Biochemist: What is the target?

Structural biologist: A KTSC domain-containing protein from Pandoraea, possibly just one domain of it. The site combines strands, neighboring loops and a helical surface.

Biochemist: The binder is an antibody Fv, numbered sequentially along each chain.

Target: MYRFSNSLVERPHDRSLFNADTFEILRFNETGYRLISEFRNTHFSLDDFLPVARLHFPNEDQARAFFLRCLKHHVFHLSAETSVPAGANP

Starting design: VH: QVQLVQSEAEVKKPGSSVKVSCKASGGSFSKHIISWVRQAPGQGLEWMGGISPIYGTTNYAQKFQGRVTITADKSTSTAYMELSSLRSEDTAVYYCARDNAIIIDGFGVPFHYWGQGTLVTVSS VL: DIQMTQSPSSLSASVGDRVTITCRASQSISNDLNWYQQKPGKAPKLLIYAADSLQSGVPSRFSGSGSGTDFTLTISSLQPEDFATYYCQQDHSDPWTFGQGTKVEIK

Modelled complex:
């Protein structure tokens, strides 16, 4: 199961996230920012992510590449929690 | 303090190539896009291309496709721009520039940091 | 390619004047618009990013506004150090294009 890293502070005006642990700013396209926002405050698998990401990317390979970049830059991280269901977004 | 220090000015003959360096200090190198922008004398700014060093991916303006090669050496925190088949119209100041953010998708960034510029003069 | 058109190409103003420079994109770029200042012999300097966000260390007399296709850079009270050329630049879609520049000169 994956989730947003807890250290991220959202900066919607420029579609970026600030990582308070690393002091890095992570910036997205409009569609990429919208996509990651759908998973805010949730626990999700890759199987949960890919169908939603396919709405924003033309093929699965590009959706997977985006997901991997989010892992690499600590937007998402692998959580040991597999029993906590994804919450409804407000 | 991110600093970008570029190589010295060069005088080149038409038909030759030039390779301009841009050494970064004061922060992480590999996670940021390094872009190249040029300015001919008395003219405006023109984006040439950029590189994401961590992925080794490049993006070139179509105008320069086939003549420009942008590379990065993570071990020395240095980016390079090589322009081949030089013409007199390529006489310009060449700048490297980078963002203050890691780009997750796309190559579009504000240019927060700029090198001092490298004048390349192409003359017979 | 997204064309960026600045108006005016040049202007003359006095210290203390309010100066307004406009930038028009040939298609919508949302808020993906940056403003730079360049003095002769120097590299450009980022003033405004994301249309209206002031870069750290830039004086508050500079402000940006707009979204979509029409954008404005405003200098509320022109200072001697503000005589320069100003460029807008879109970072929405490659190639990342610049406006042709607006030269602000002493009247």
């Amino acid at each position: 199961m994956y989730r947003f890293s807890n250290s991220l502070v959202e900066r919607p005006h420029d579609r970026s996230l600030f990582n308070a642990d690393t002091f890095e700013i992570l910036r997205f396209n409009e569609t990429g920012y919208r996509l990651i926002s759908e998973f805010r405050n949730t626990h999700f698998s890759l199987d949960d992510f890919l169908p939603v990401a396919r709405l924003h990317f033309p093929n699965e390979d590009q959706a997977r590449a985006f997901f991997l970049r989010c892992l690499k830059h600590h937007v998402f991280h692998l959580s040991a929690e597999t029993s906590v269901p994804a919450g409804a977004n407000p | 303090q991110v600093q970008l220090v570029q190589s010295e000015a060069e005088v080149k003959k038409p038909g030759s190539s030039v390779k301009v360096s841009c050494k970064a200090s004061g922060g992480s190198f590999s996670k940021h896009i390094i872009s190249w922008v040029r300015q001919a004398p008395g003219q405006g700014l023109e984006w040439m291309g950029g590189i994401s060093p961590i992925y080794g991916t490049t993006n070139y303006a179509q105008k320069f496709q086939g003549r420009v090669t942008i590379t990065a050496d993570k071990s020395t925190s240095t980016a390079y721009m090589e322009l081949s088949s030089l013409r007199s119209e390529d006489t310009a100041v060449y700048y490297c520039a980078r963002d203050n953010a890691i780009i997750i998708d796309g190559f579009g960034v504000p240019f927060h940091y700029w090198g001092q510029g490298t004048l390349v003069t192409v003359s017979s | 390619d997204i064309q960026m058109t600045q108006s005016p190409s040049s202007l003359s103003a006095s210290v203390g004047d309010r100066v307004t420079i406009t930038c028009r994109a040939s298609q919508s770029i949302s808020n993906d618009l940056n403003w730079y200042q360049q003095k002769p012999g120097k590299a450009p300097k980022l003033l405004i990013y994301a249309a209206d966000s002031l870069q750290s260390g830039v004086p508050s007399r500079f402000s940006g506004s707009g979204s979509g296709t029409d954008f404005t850079l405003t200098i509320s009270s022109l200072q001697p150090e503000d005589f320069a050329t100003y460029y807008c630049q879109q970072d929405h879609s490659d190639p990342w294009t610049f406006g042709q520049g607006t030269k602000v000169e002493i009247k």

How do they meet?

Structural biologist: Every structure and binding effect here is computed, not measured. VH CDR-H3 runs along the target strand from E24 to F28 and reaches helical F66, R69 and H73. VL faces target R11, H13, D14 and R15.

Biochemist: Is the VH D105S mutant predicted to be a stronger binder than the starting design, or a weaker one?

Structural biologist: A stronger one. In CDR-H3, aspartate packs against target F28, N29 and F66 and hydrogen-bonds to the N29 backbone. Serine gives up the F28 contact but adds hydrogen bonding to N29, including a backbone-to-backbone link. A small, neutral hydroxyl seems to suit this spot. The mutant becomes the parent sequence.

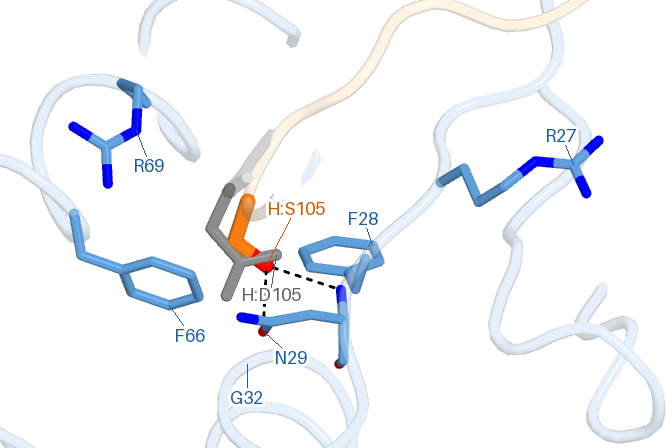
VH D105S near target F28, N29 and F66, with the old side chain gray, the new one orange and target residues blue. Throughout, dashed lines are the polar contacts of just the one model drawn; only those that persist from model to model count as bonds in the text.

Biochemist: Is modelled binding worse or better with VH P110R?

Structural biologist: Better. This CDR-H3 proline only grazes target R27. Arginine packs against it and forms a salt bridge with target D14, which apparently outweighs having two positive charges close together. The substitution is carried forward.

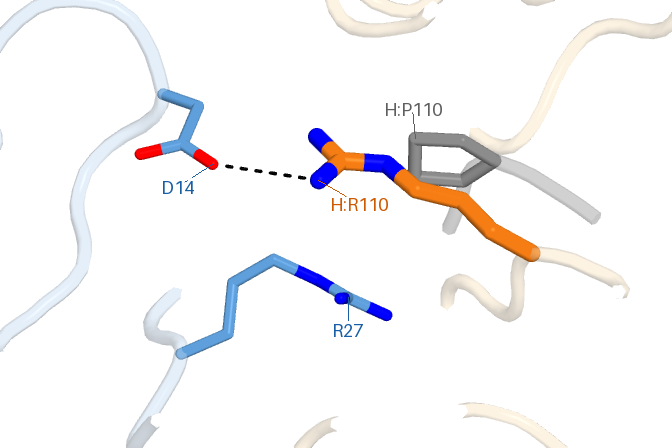
VH P110R with target D14 and R27.

Biochemist: Should we expect VH R110Y to gain or lose affinity?

Structural biologist: To lose a great deal. Tyrosine cannot replace arginine's salt bridge to target D14, and its ring may fit poorly beside R27. The mutant has no reliable predicted pose, so that explanation is tentative.

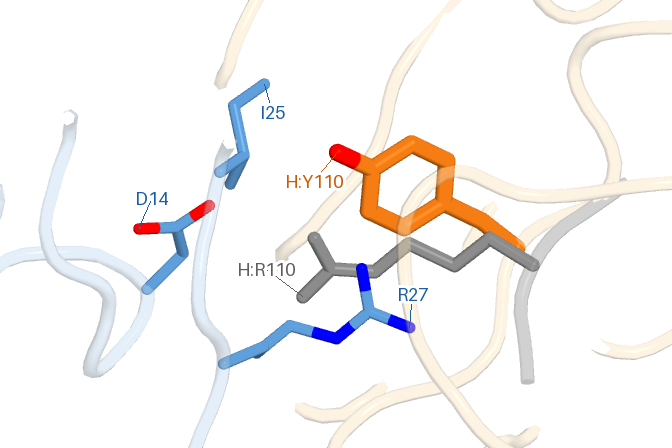
VH R110Y laid onto the parent's pose, with target D14, I25 and R27.

Biochemist: Does VH I102K come out stronger or weaker than the parent sequence?

Structural biologist: Far weaker in the prediction. This CDR-H3 isoleucine rests against target E24, L26 and H73 while its backbone pairs with I25 and R27. Lysine keeps all that and adds a salt bridge to E24, so the contacts alone don't explain the loss. Perhaps partly burying a charge beside L26 costs more than the bridge returns.

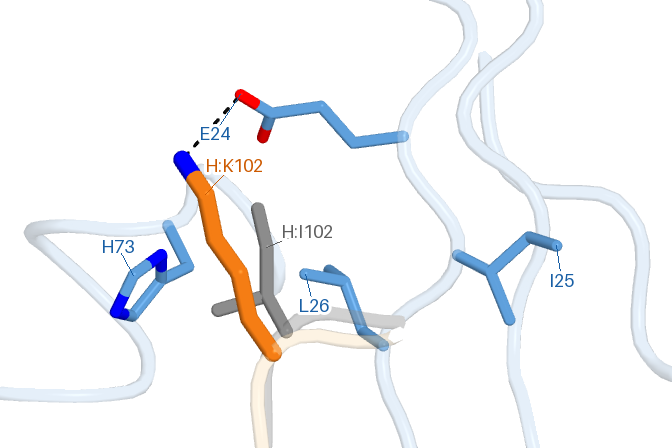
VH I102K with target E24, I25, L26 and H73.

Biochemist: And is predicted binding worse or better with VL W96P?

Structural biologist: Better. Neither tryptophan nor proline makes lasting contact with the target from this CDR-L3 position. The effect may be indirect, through loop shape or the packing of VL against VH. Proline joins the parent sequence.

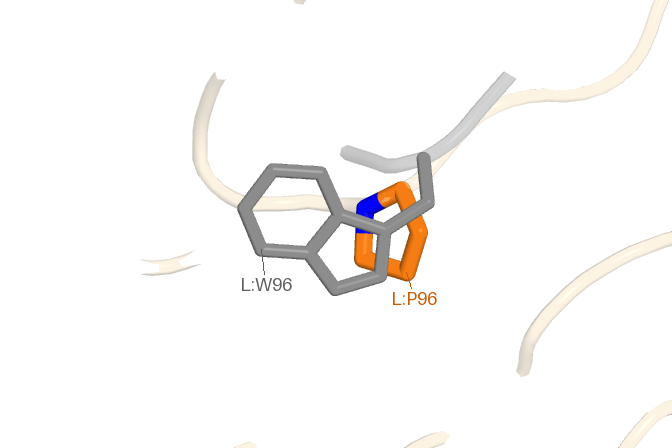
VL W96P, with no target residue near enough to draw.

Biochemist: Is VH I102P likely to gain or lose affinity?

Structural biologist: Likely to lose heavily, and its placement on the target is uncertain. Isoleucine's backbone pairs with target I25 and R27. Proline lacks an amide hydrogen and constrains the chain, so it plausibly disrupts that pairing along with the packing on L26.

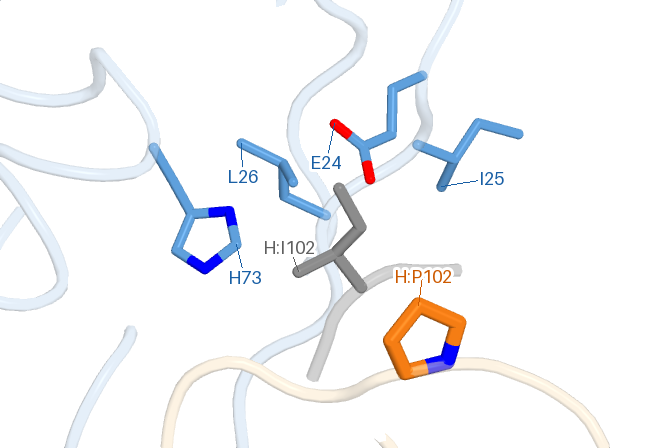
VH I102P with target E24, I25, L26 and H73.

Biochemist: Which describes VL S30M, a stronger binder or a weaker one?

Structural biologist: Neither; it is predicted to bind about equally. The CDR-L1 serine has no persistent target contact. Methionine reaches target E30, but a greasy chain against a charged residue probably offers little. Serine stays.

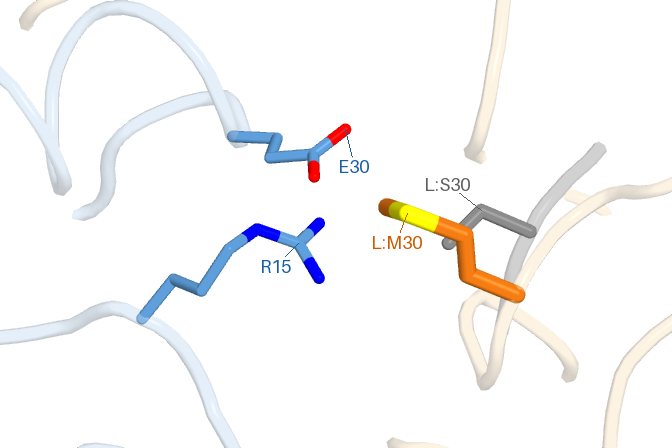
VL S30M with target R15 and E30.

Biochemist: Does computed binding get worse or better with VH A101I?

Structural biologist: Much worse. Both side chains pack on target I25 and R27 from CDR-H3, but with isoleucine, R27 loses its salt bridge to VH D99 and pairs with VL D32 and D91 instead. The extra bulk may displace R27, suggesting that space here is tight.

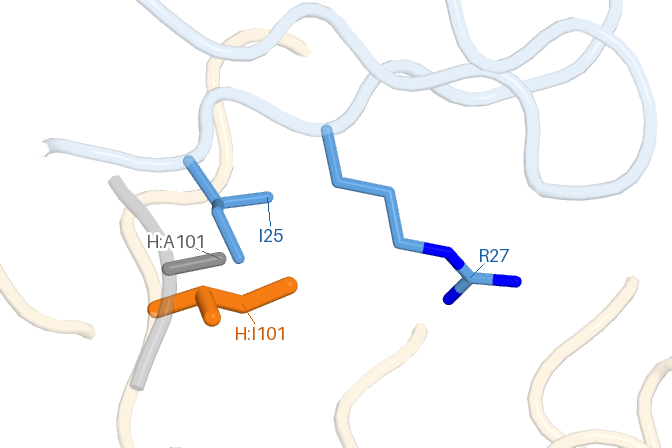
VH A101I with target I25 and R27.

Biochemist: Would you expect VH Y55W to gain or lose affinity?

Structural biologist: Neither; predicted affinity roughly holds. In CDR-H2, tyrosine hydrogen-bonds to target H73, whereas tryptophan lies against R69 and K72. Broader packing may offset the lost bond. The parent sequence keeps tyrosine.

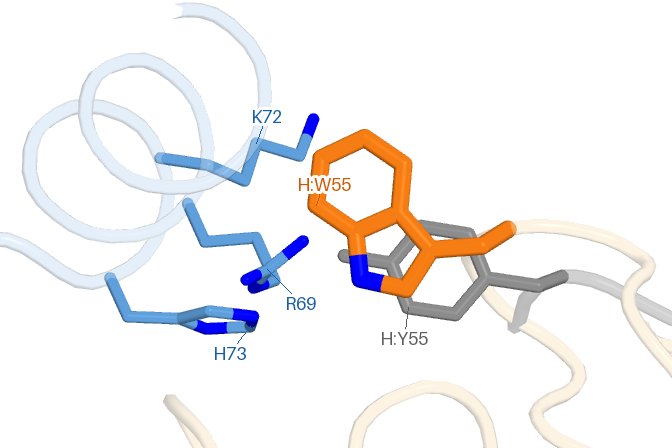
VH Y55W with target R69, K72 and H73.

Biochemist: Is VL N31T a stronger or weaker binder in the prediction?

Structural biologist: About the same. The CDR-L1 asparagine hydrogen-bonds to target R15, while threonine merely brushes H13. That bond seems to contribute little, perhaps because water can replace it. Asparagine is retained.

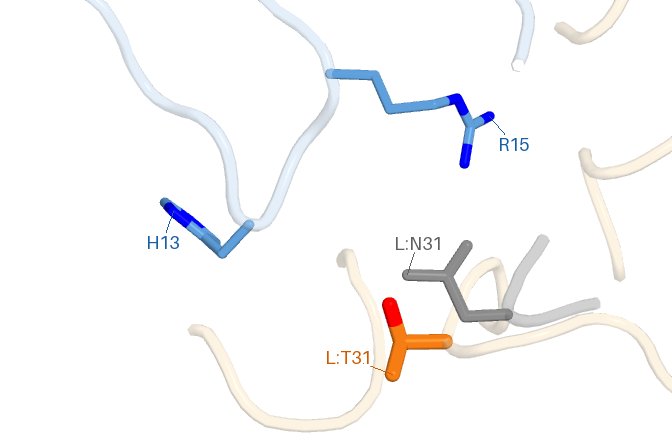
VL N31T with target H13 and R15.

Biochemist: What about VH S105G, worse or better?

Structural biologist: Predicted to be worse. Glycine loses serine's hydrogen bonds to target N29 and its packing on F66, and only skims R69. Neighboring VH I104 also loses its backbone hydrogen bond to R69. Serine probably helps hold this stretch of loop in place.

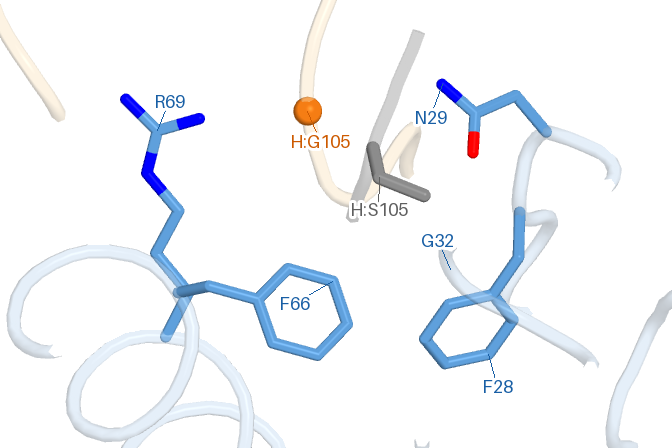
VH S105G with target F28, N29, F66 and R69.

Biochemist: Is VH S105T likely to gain affinity or lose it?

Structural biologist: Likely to lose it. Threonine still hydrogen-bonds to target N29 and touches F66, but the backbone-to-backbone link with N29 disappears. Its extra methyl may nudge the loop out of line, so a hydroxyl alone seems insufficient. Serine remains.

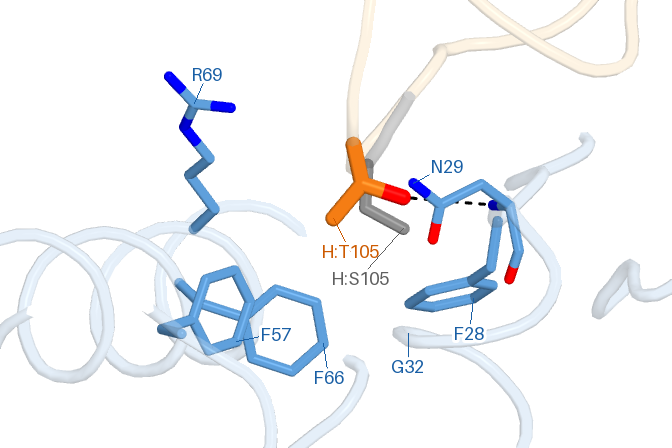
VH S105T with target F28, N29, F57 and F66.

Biochemist: Is VH N100F expected to be stronger or weaker than the parent sequence?

Structural biologist: Weaker. The CDR-H3 asparagine lightly touches target I25 and R27. Phenylalanine packs on I25, and VL D91 gains a salt bridge to R27, but VL Y49 loses its packing on target D14. The ring may shift how the Fv sits, so asparagine stays.

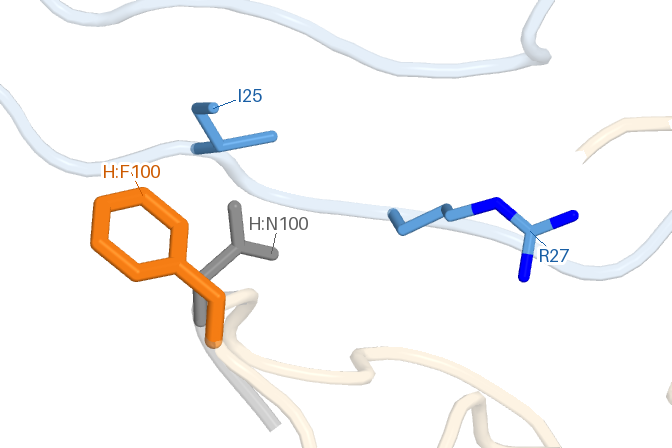
VH N100F with target I25 and R27.

Biochemist: Is predicted binding worse or better with VH I102Y?

Structural biologist: Far worse. Tyrosine preserves the backbone pairing and the packing on target L26 and H73, and adds a hydrogen bond to H73, but loses contact with E24. Taken with lysine and proline, this suggests that the position needs isoleucine's compact, nonpolar shape as well as its backbone bonds.

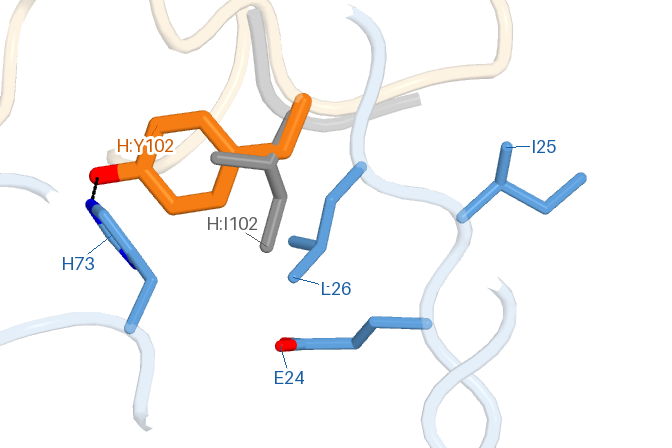
VH I102Y with target E24, I25, L26 and H73.

Biochemist: Should VH G108S gain or lose affinity?

Structural biologist: It is predicted to lose a lot. This CDR-H3 glycine just grazes target R27, and serine makes no stable contact. Elsewhere, VH S105 loses its backbone-to-backbone bond with target N29, and VL Y49 comes off D14. The loop may need a conformation that glycine adopts more easily.

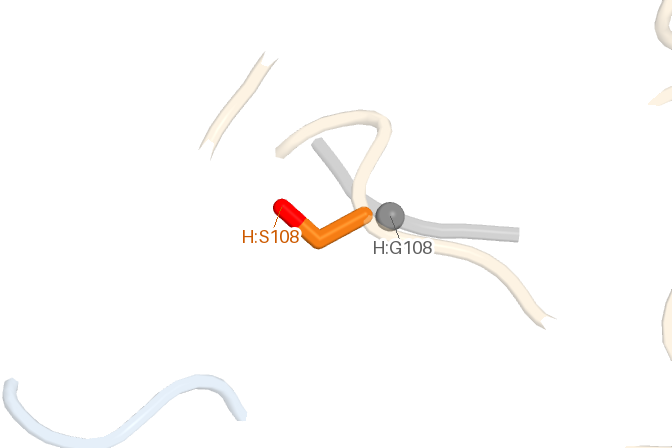
VH G108S, with no target residue near enough to draw.

Biochemist: Which design is best overall?

Structural biologist: The one with VH D105S+P110R and VL W96P. It is predicted to bind far better than the starting design, with a confidently modelled interface.

Final design: VH: QVQLVQSEAEVKKPGSSVKVSCKASGGSFSKHIISWVRQAPGQGLEWMGGISPIYGTTNYAQKFQGRVTITADKSTSTAYMELSSLRSEDTAVYYCARDNAIIISGFGVRFHYWGQGTLVTVSS VL: DIQMTQSPSSLSASVGDRVTITCRASQSISNDLNWYQQKPGKAPKLLIYAADSLQSGVPSRFSGSGSGTDFTLTISSLQPEDFATYYCQQDHSDPPTFGQGTKVEIK

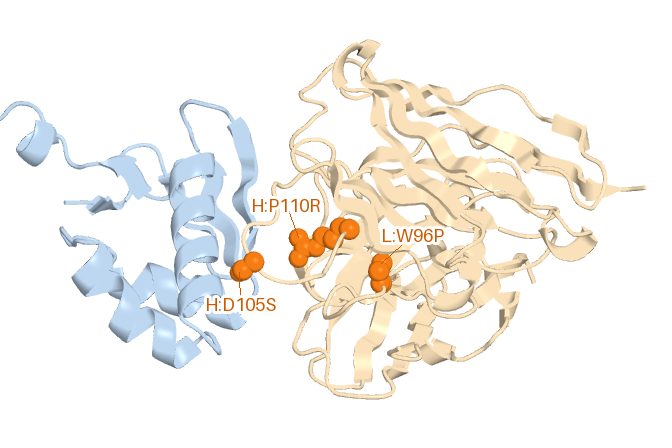
The final complex, with the target pale blue, the binder pale orange and side chains that differ from the start as orange spheres.

Biochemist: So what does this target want from a binder?

Structural biologist: The predictions favor a CDR-H3 whose backbone pairs with target I25, R27 and N29. Isoleucine at VH 102 covers target L26 and H73, alongside VH I104, untested here, against F28 and F66. They favor small alanine at VH 101, serine at VH 105 for N29, glycine at VH 108 and arginine at VH 110 for D14, plus proline at VL 96, away from the target.

Around that core, modelled salt bridges join VH K31 to target E24, VH D99 to R27 and VL D32 to R15. VH 55, VL 30 and VL 31 tolerate the substitutions tried. The predictions argue against extra bulk at VH 100, 101 or 108, against lysine, proline or tyrosine at VH 102, against glycine or threonine replacing VH S105, and against tyrosine at VH 110. An added contact seems worth little if it compromises the fit of CDR-H3.